# Changing an antibody Fv against a PadR-family transcriptional regulator

The target is a transcriptional regulator of the PadR family, possibly one domain of it: MAKSTTLLQGTLDLLILHSLGRGPLHGYAIAQTIHLLSDEVLTVEEGSLYPALYRLELDGALSSSWGLSENNRKAKYYEITRRGRKLIADQHQAWDRLSAAVDRVLARQPQ

The starting Fv, numbered sequentially along each chain: VH: QVQLVQSGAEVKKPGASVKVSCKASGYTDDDYYNSWVRQAPGQGLEWMGVINSSGNTHYAQKLQGRVTMTTDTSTSTAYMELRSLRSDDTAVYYCARADNGEGGVWGQGTTVTVSS VL: DIQMTQSPSSLSASVGDRVTITCRASEDVYGMLSWYQQKPGKAPKLLIYAADKLVTGVPSRFSGSGSGTDFTLTISSLQPEDFATYYCQQVFLPSTFGQGTKLEIK

Here is the predicted structure of the unmutated complex.
Amino acid sequence: MAKSTTLLQGTLDLLILHSLGRGPLHGYAIAQTIHLLSDEVLTVEEGSLYPALYRLELDGALSSSWGLSENNRKAKYYEITRRGRKLIADQHQAWDRLSAAVDRVLARQPQ
Amino acid sequence: QVQLVQSGAEVKKPGASVKVSCKASGYTDDDYYNSWVRQAPGQGLEWMGVINSSGNTHYAQKLQGRVTMTTDTSTSTAYMELRSLRSDDTAVYYCARADNGEGGVWGQGTTVTVSS
Amino acid sequence: DIQMTQSPSSLSASVGDRVTITCRASEDVYGMLSWYQQKPGKAPKLLIYAADKLVTGVPSRFSGSGSGTDFTLTISSLQPEDFATYYCQQVFLPSTFGQGTKLEIK
């Protein structure tokens, strides 16, 4: 099992947006959600996570606010926007097409 | 190499507006951000706001309601308009652009002087 | 807004010295921190992004470190061209700069 998995560009965005489908989370909780939902296969490091959150917030897919974490420390919470929910649908559809195409290549013999 | 060229110096009276342009040349990516930063004489840098290539903006709270940032992708030009000018808006106004997402290219600055 | 406090406000050093400048954030910025150099009459120049990543073309004598709320810019062997004012910037939205550190060469 890979201890660190490099994600394709754009895949992390989809996973972040999906993790926020049930309400706001701070960054560590987003990373934990992705880790747990992937049966601990995907580990999202701070150096990948926060640049993606910045980009998504600037694009209008997320909004943020400060709140208290489970440890009573200030943490920045992220919430998916209406634009973010539309982006999930678009990116999920694109992922389905990509993954199906990859599966077809892997299932066929080179000639 | 990307270069950012800003519009020329402006002298304005209190209550007027100013609109500064920032044209990118050399390389233009559809996924970029333009930040605006100002510096009053003898003072430090003050972040004003940011706009991405899709026109989404975030402004400093102090300037909310007085600033509008826009972009024109057909001319690779970003704009910053500051309204209801006051004497303490006298500053050099810089635009900066994320270079391949790394954030390293700055315009030459535009001096805006607000005096009665 | 996250406040950024730099120390010292100014310092003097000799060519060849190792210089450190610190930056403290009022809240955790999760490594989303940049360092800039500005010479008189010029636009700022980005040196370091993401706390410790050196911009291509910046001399390797510059380095960044830190996490959480405490960050450091280090110049390992000061050169005459390093006379400038240095700023840190946290890049969450809304972004803020530190007040600056003026470095004078003896």
């Amino acid at each position: 099992m890979a201890k660190s998995t490099t994600l394709l560009q754009g895949t992390l965005d989809l996973l972040i947006l999906h993790s926020l489908g049930r309400g706001p989370l701070h960054g560590y909780a987003i990373a934990q959600t992705i880790h747990l939902l992937s049966d601990e296969v995907l580990t999202v490091e701070e150096g990948s996570l926060y640049p993606a959150l910045y980009r998504l917030e600037l694009d209008g897919a997320l909004s943020s606010s400060w709140g208290l974490s489970e440890n009573n420390r200030k943490a920045k919470y992220y919430e998916i926007t209406r634009r973010g929910r539309k982006l999930i649908a678009d990116q999920h559809q694109a992922w389905d097409r990509l993954s199906a195409a990859v599966d077809r290549v892997l299932a066929r013999q080179p000639q | 190499q990307v270069q950012l060229v800003q519009s020329g110096a402006e002298v304005k009276k209190p209550g007027a507006s100013v609109k500064v342009s920032c044209k990118a040349s050399g390389y233009t990516d559809d996924d970029y951000y333009n930040s605006w930063v100002r510096q009053a004489p003898g003072q430090g840098l003050e972040w004003m706001g940011v706009i991405n290539s899709s026109g989404n903006t975030h402004y400093a709270q102090k300037l909310q309601g007085r600033v509008t940032m826009t972009t024109d992708t057909s001319t690779s030009t970003a704009y910053m308009e500051l309204r209801s000018l006051r004497s303490d808006d006298t500053a050099v106004y810089y635009c900066a652009r994320a270079d391949n997402g790394e954030g390293g290219v700055w315009g030459q600055g535009t001096t805006v002087t607000v005096s009665s | 807004d996250i406040q950024m406090t730099q120390s010292p406000s100014s310092l003097s050093a000799s060519v060849g010295d190792r210089v450190t400048i610190t930056c403290r954030a009022s809240e955790d910025v999760y490594g989303m921190l940049s360092w800039y150099q500005q010479k008189p009459g010029k636009a700022p120049k980005l040196l370091i992004y993401a706390a410790d990543k050196l911009v291509t073309g910046v001399p390797s004598r510059f380095s960044g470190s830190g996490s959480g709320t405490d960050f450091t810019l280090t110049i390992s062997s000061l050169q005459p061209e390093d006379f400038a004012t240095y700023y840190c910037q946290q890049v969450f939205l809304p972004s803020t700069f530190g007040q600056g550190t003026k470095l004078e060469i003896k």

Every structure and binding outcome here is a model's prediction, not an experimental measurement.

## Round 1

How does VH Y33L + VL M32W compare with the starting design, our first reference?

Result: Predicted affinity is far lower, and the reference stays. VH Y33 in CDR-H1 rests against target Y54 and L58, and VL M32 in CDR-L1 against target Y50 and P51, all helical residues. The variant cannot be placed reliably. Losing an aromatic ring or crowding the helix with tryptophan could each be responsible.

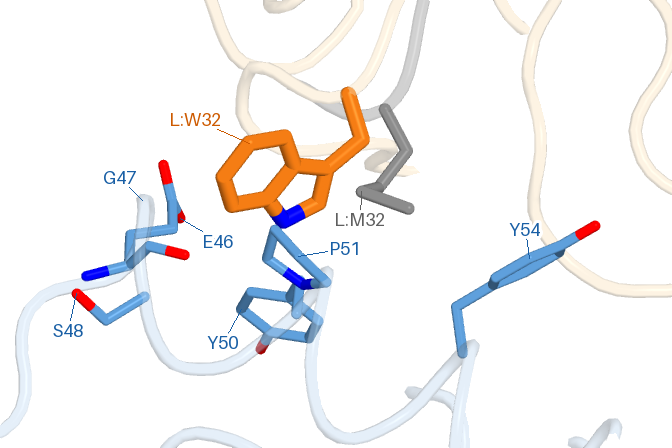
VL M32W, overlaid on the earlier pose near target Y50, P51 and Y54, with the old side chain gray, the new one orange and target residues blue. The close-ups each come from a single predicted structure, whose polar contacts are dashed; a bond that most other predictions lack is treated as absent in the text.

## Round 2

What follows from VH Y33W + VH N56V?

Result: The pair is predicted to impair binding and is dropped. In the reference, VH N56 of CDR-H2 hydrogen-bonds to the backbone of target D59, which valine's side chain cannot do. Tryptophan keeps VH 33 aromatic but may fit differently against target Y54 and L58. The modelled pose is too uncertain to test either idea.

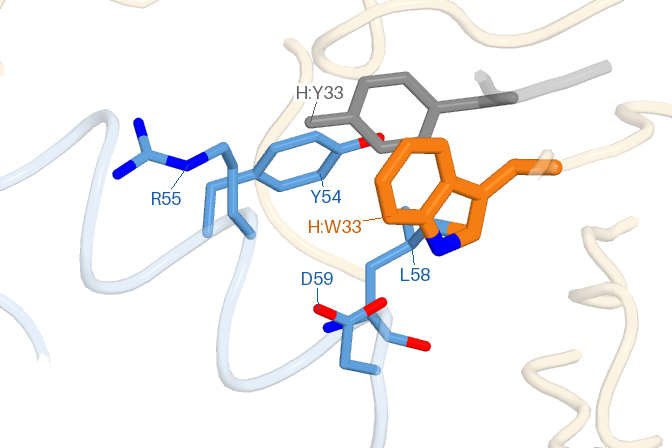
VH Y33W with target Y54, R55, L58 and D59.

## Round 3

What happens with VL F92Y + VL L93V in CDR-L3?

Result: Computed binding goes down sharply, so neither change is kept. VL F92 lies against target Y50. VL L93 touches target Y54, E57 and L58, while its backbone hydrogen-bonds to target K76. No dependable pose emerges. The shorter valine may fall short of the helix, though the added hydroxyl could also matter.

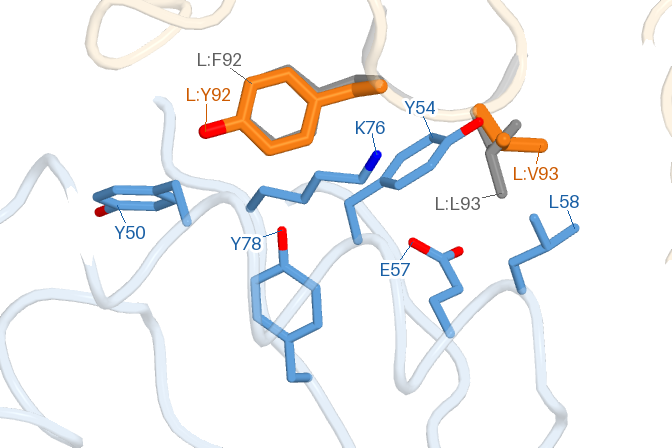
VL L93V + VL F92Y, overlaid on the earlier pose near target Y50, Y54, E57, L58 and K76.

## Round 4

How does VH N52M + VH H58S in CDR-H2 fare?

Result: This is a large predicted loss, and the reference stands. Both original residues touch target L58. VH N52 also hydrogen-bonds to target D59, and VH H58 to the backbone of target E57. Methionine lacks asparagine's hydrogen-bond donor and serine has little reach, which may explain why the model finds no clear binding position.

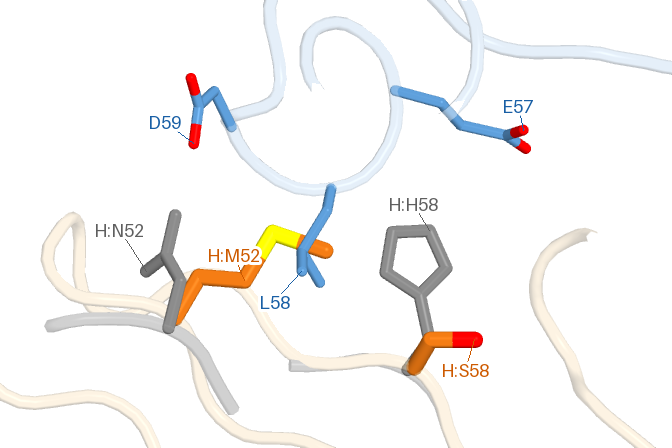
VH N52M + VH H58S, overlaid on the earlier pose beside target E57, L58 and D59.

## Round 5

What is the effect of VH Y33F + VL L93M?

Result: The combination is predicted to be strongly deleterious and is discarded. Both original side chains meet target Y54 and L58. Phenylalanine removes only a hydroxyl, and methionine is a flexible, similarly sized substitute for leucine, yet the pose becomes uncertain. The known contacts do not explain so large an effect.

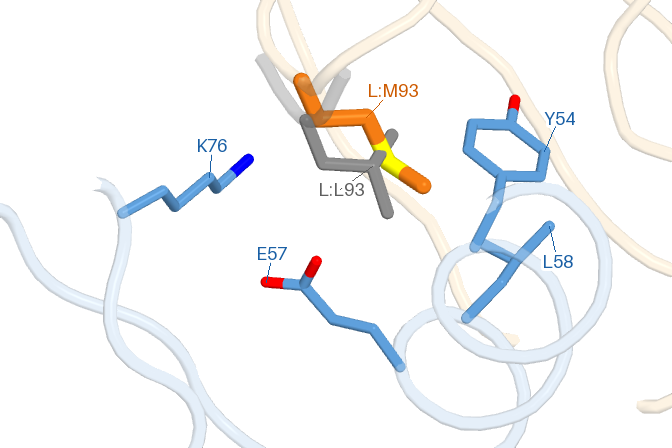
VL L93M with target Y54, E57, L58 and K76.

## Round 6

Where does VH V50F + VL M32L leave the design?

Result: Predicted affinity falls steeply, leaving the reference in place. VH V50 in CDR-H2 touches target L58, and a phenyl ring may be too large there. Branched leucine may also follow target Y50 and P51 less easily than VL M32 does. Without a trustworthy pose, both remain guesses.

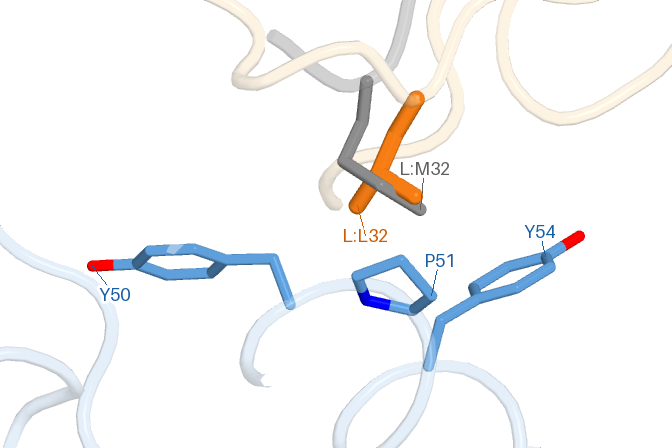
VL M32L with target Y50, P51 and Y54.

## Round 7

What does VL Y30L + VL V91L do?

Result: It is predicted to impair binding severely and is not kept. VL Y30 in CDR-L1 leans on target Y50, whereas VL V91 in CDR-L3 only grazes target Y54. The variant has no well-defined pose. Losing the ring-to-ring contact at VL 30 is a plausible cause, but is not tested alone.

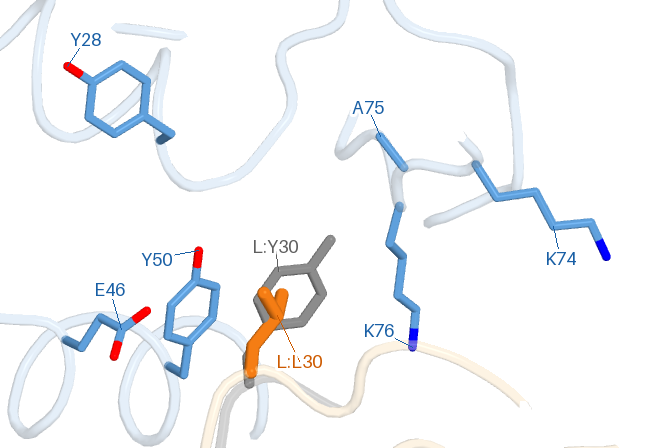
VL Y30L with target residues including E46, Y50 and K76.

## Round 8

How does binding respond to VL V91N + VL F92D?

Result: Computed binding goes far down, and the reference is unchanged. Two nonpolar CDR-L3 residues become polar, and the model cannot settle on a pose. VL V91 has little contact to lose, so the likelier cost is replacing the VL F92 ring against target Y50 with a small, charged group.

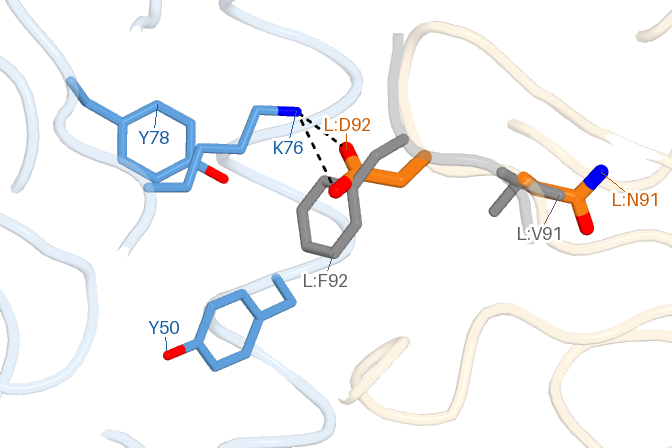
VL F92D + VL V91N with target Y50, K76 and Y78.

## Round 9

What comes of VL Y30H + VL V91S?

Result: This is a large predicted gain, and the variant becomes the reference. Where tyrosine lay against target Y50, VL H30 touches and hydrogen-bonds to both target E46 and Y50. Histidine offers a compact ring with polar nitrogens, which suits neighboring acidic and aromatic partners. VL S91, like valine, only brushes target Y54, so histidine probably contributes more, though the changes are not separated. The gain comes despite VL D28 now lying near the like-charged target E46.

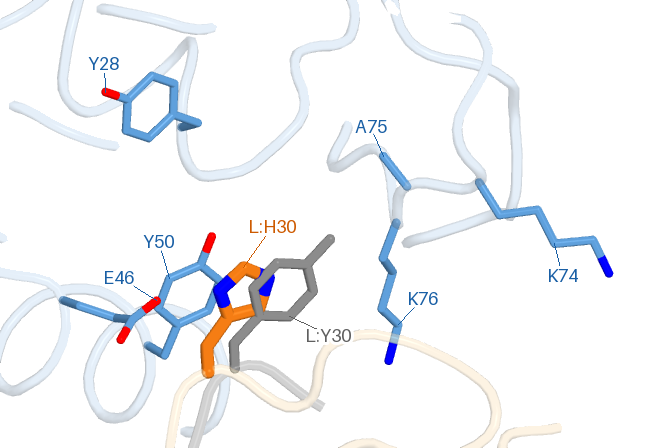
VL Y30H with target residues including E46, Y50 and K76.

## Round 10

How does VH V50A + VL L93I measure up?

Result: Predicted affinity is much lower, so the reference holds. Alanine trims the side chain that meets target L58. Isoleucine moves the branch of VL L93, which lies along target Y54, E57 and L58 in the starting design. Either could loosen the fit around target L58, but the pose is too doubtful to tell.

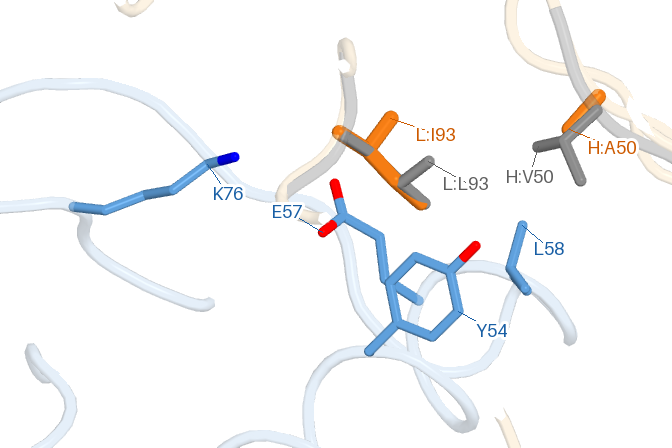
VL L93I + VH V50A with target Y54, E57, L58 and K76.

## Round 11

What happens when CDR-H2 takes VH V50I + VH N52D?

Result: The pair is predicted to be highly deleterious and is set aside. Isoleucine adds bulk beside target L58. Aspartate replaces the amide that hydrogen-bonds to target D59 with a negative charge facing another. Repulsion is a reasonable inference, although no reliable pose supports it.

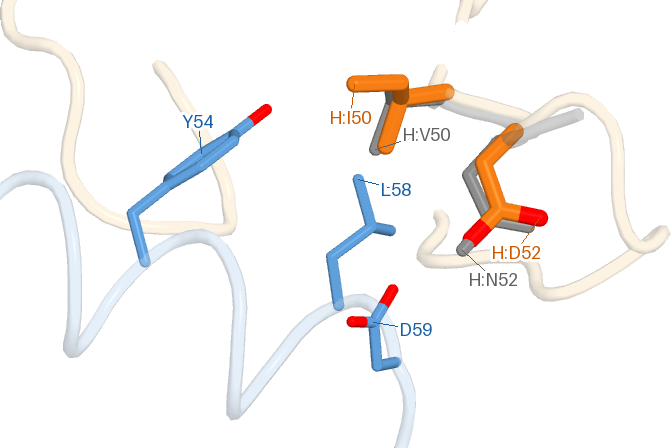
VH N52D + VH V50I, overlaid on the earlier pose near target Y54, L58 and D59.

## Round 12

What is the outcome of VH H58K + VL S91L?

Result: The changes are predicted to be about neutral, and the reference is retained. VH K58 loses histidine's hydrogen bond to the target E57 backbone and only skims target L58. VL L91 is as marginal against target Y54 as serine was. Unless the effects cancel, both positions have some freedom, which points toward VL Y30L in round 7 and VH N52M in round 4 as the costlier changes.

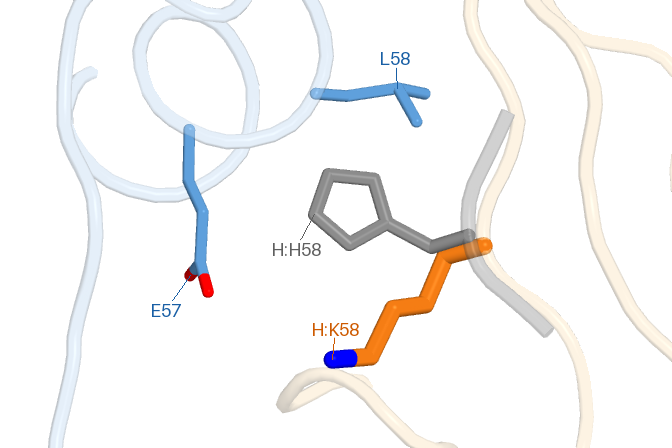
VH H58K with target E57 and L58.

## Round 13

How does the design respond to VH D29F + VH T57A?

Result: Computed binding goes up, making this the reference. Neither VH 29 in CDR-H1 nor VH 57 in CDR-H2 touches the target steadily, before or after. Their neighbors adjust: VH Y33 gains contact with target R55, and VH N56 and VH H58 hydrogen-bond to the target L58 backbone, while VH N56 releases the target D59 backbone. The benefit may come indirectly through loop shape, and cannot be assigned to one change.

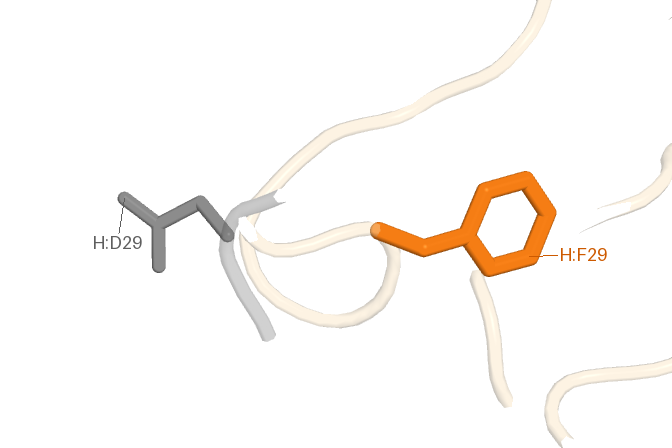
VH D29F, with the old binder overlaid on the new pose and no target residue near enough to draw.

## Round 14

What does VH G101Y + VL H30Y bring?

Result: Predicted affinity is lower, and the variant is dropped. VH G101 in CDR-H3 hardly reaches target Y54, whereas tyrosine there contacts target P51. VL Y30 still meets target Y50 but lacks histidine's hydrogen bonds to target E46 and Y50. Those bonds seem to outweigh the new contact and the relief of VL D28's closeness to target E46, though losing glycine may also carry a cost.

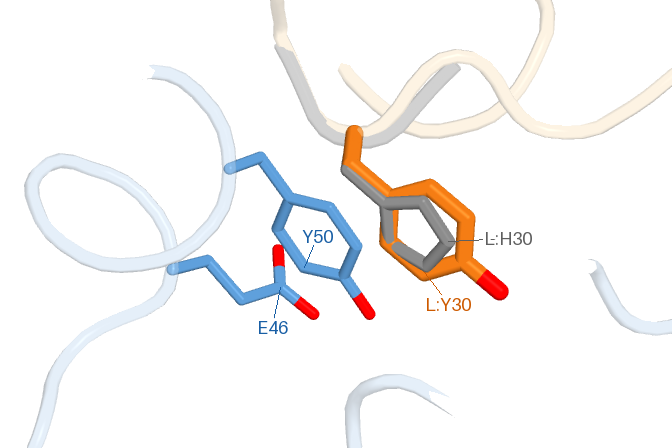
VL H30Y with target E46 and Y50.

## Round 15

How does VH G101K + VL F92Y compare with the reference?

Result: It is a predicted loss, so neither change carries forward. VH K101 finds no steady partner, and VL Y92 touches target Y50 and K76 just as phenylalanine does. Elsewhere, VH Y33 loses target R55, VH N100 loses target P51, and VL H30 loses its hydrogen bond to target Y50. Glycine's flexibility may help CDR-H3 sit properly, which would also fit round 14, but the added hydroxyl is not cleared.

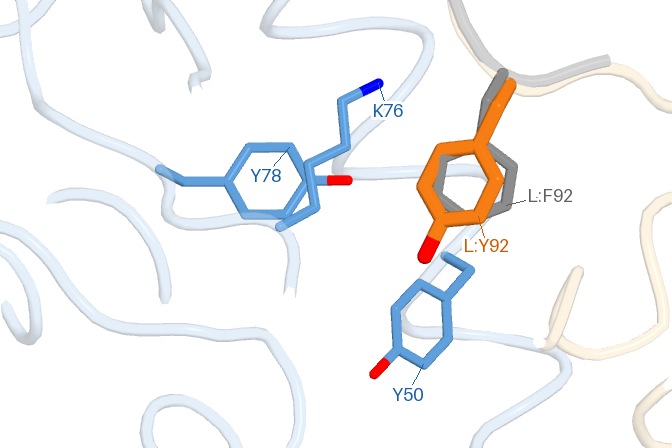
VL F92Y with target Y50, K76 and Y78.

## Round 16

What follows from VL E27W + VL L93D?

Result: The pair is predicted to improve binding and becomes the reference. VL 93 trades leucine's contacts with target Y54, E57 and L58 for partners on the target's strands: aspartate hydrogen-bonds to W66 and forms a salt bridge with K76. VL F92 gains contact with target W66 and a backbone hydrogen bond to target K76.

In CDR-L1, VL W27 lies against target K74, giving up glutamate's salt bridge there and its contact with target W66. VL I2 also leaves target W66, and VH N56 and VH H58 lose their bonds to the target L58 backbone. The new polar network, which valine, methionine and isoleucine side chains could not supply at VL 93, plausibly outweighs these losses, though tryptophan may share the credit.

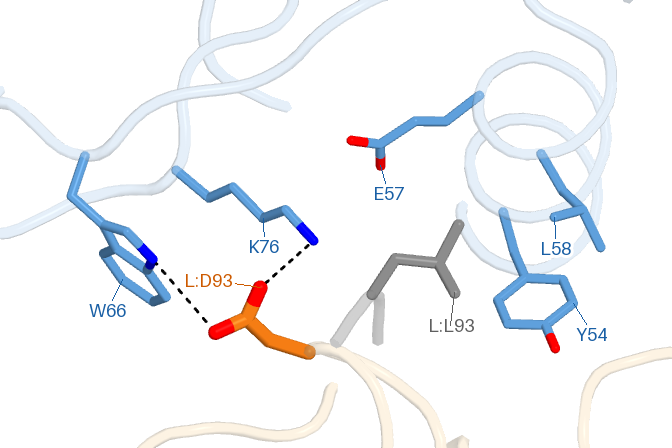
VL L93D with target Y54, E57, L58, W66 and K76.

## Round 17

What is the effect of VH D99N + VH N100V in CDR-H3?

Result: Computed binding drops sharply, and the reference stays. The pose shifts: VH 99 goes from grazing target Y54 to grazing target L58, and VH 100 moves from target P51 to L58. VL F92 loses contact with target W66, and VL D93 loses its hydrogen bond to it. The original polar pair may help position the whole Fv.

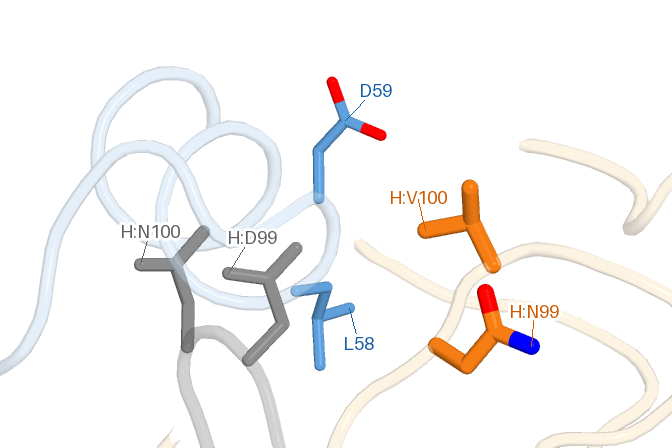
VH N100V + VH D99N, with the old binder overlaid on the new pose near target L58 and D59.

## Round 18

How does VH N52F + VH N56F fare?

Result: The changes are predicted to impair binding greatly and are discarded. VH N56 now only skirts target L58, D59 and G60, but VH N52 still touches target L58 and hydrogen-bonds to target D59. No credible pose is found. Like methionine and aspartate, phenylalanine at VH 52 lacks the amide donor, and the added rings may also crowd the site.

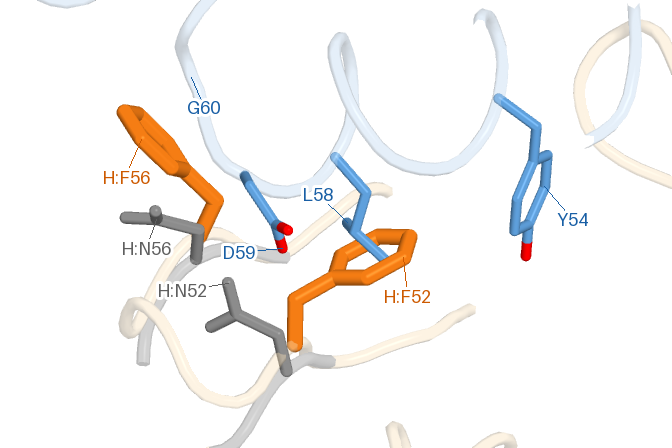
VH N52F + VH N56F, overlaid on the earlier pose near target Y54, L58, D59 and G60.

## The final design and what this target wants

The best design is the round 16 variant, carrying VH D29F + VH T57A + VL E27W + VL Y30H + VL V91S + VL L93D. Its predicted binding is far better than the starting design's, and its interface is modelled with confidence.

Final sequence: VH: QVQLVQSGAEVKKPGASVKVSCKASGYTFDDYYNSWVRQAPGQGLEWMGVINSSGNAHYAQKLQGRVTMTTDTSTSTAYMELRSLRSDDTAVYYCARADNGEGGVWGQGTTVTVSS VL: DIQMTQSPSSLSASVGDRVTITCRASWDVHGMLSWYQQKPGKAPKLLIYAADKLVTGVPSRFSGSGSGTDFTLTISSLQPEDFATYYCQQSFDPSTFGQGTKLEIK

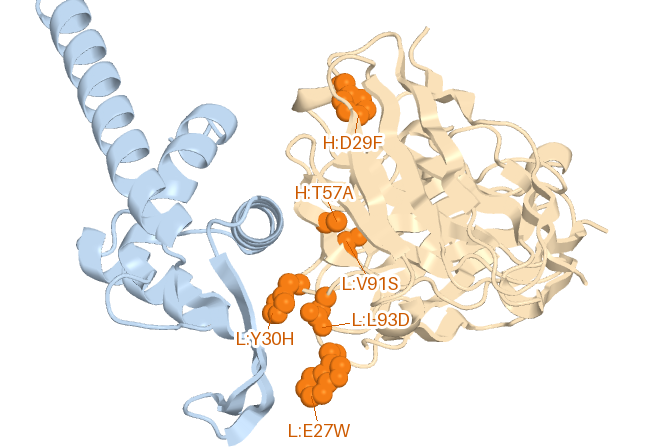
The final complex, with the target pale blue, the binder pale orange and side chains that differ from the start as orange spheres.

Because changes come in pairs, preferences at single positions are inferences. Along the target's helical surface, the predictions favor a small polar ring, VL H30, hydrogen-bonded to target E46, with flexible VL M32 against target Y50 and Y54. Target L58 is surrounded by aromatic VH Y33, compact VH V50, VH N52 and VH H58. Both VH Y33 and VH N52 hydrogen-bond to target D59 in the final model, while VH N100 meets target P51.

On the strands, the predictions favor acidic VL D93 for target W66 and K76, aromatic VL F92 spanning these and target Y50, and VL W27 against target K74. VL 91 and VH 58 appear more tolerant, and the noncontacting VH F29 and VH A57 are worth keeping together.

The predictions argue against removing the amide at VH 52, placing an acid opposite target D59, resizing VH V50, losing the rings at VL 30 and VL 92, or replacing VH Y33, VL M32 or VH 99 to 101. Even conservative hydrophobic swaps appear in large predicted losses, so the safer course is to preserve the fit around target Y50, Y54 and L58 and offer matching polar partners to target E46, D59 and K76.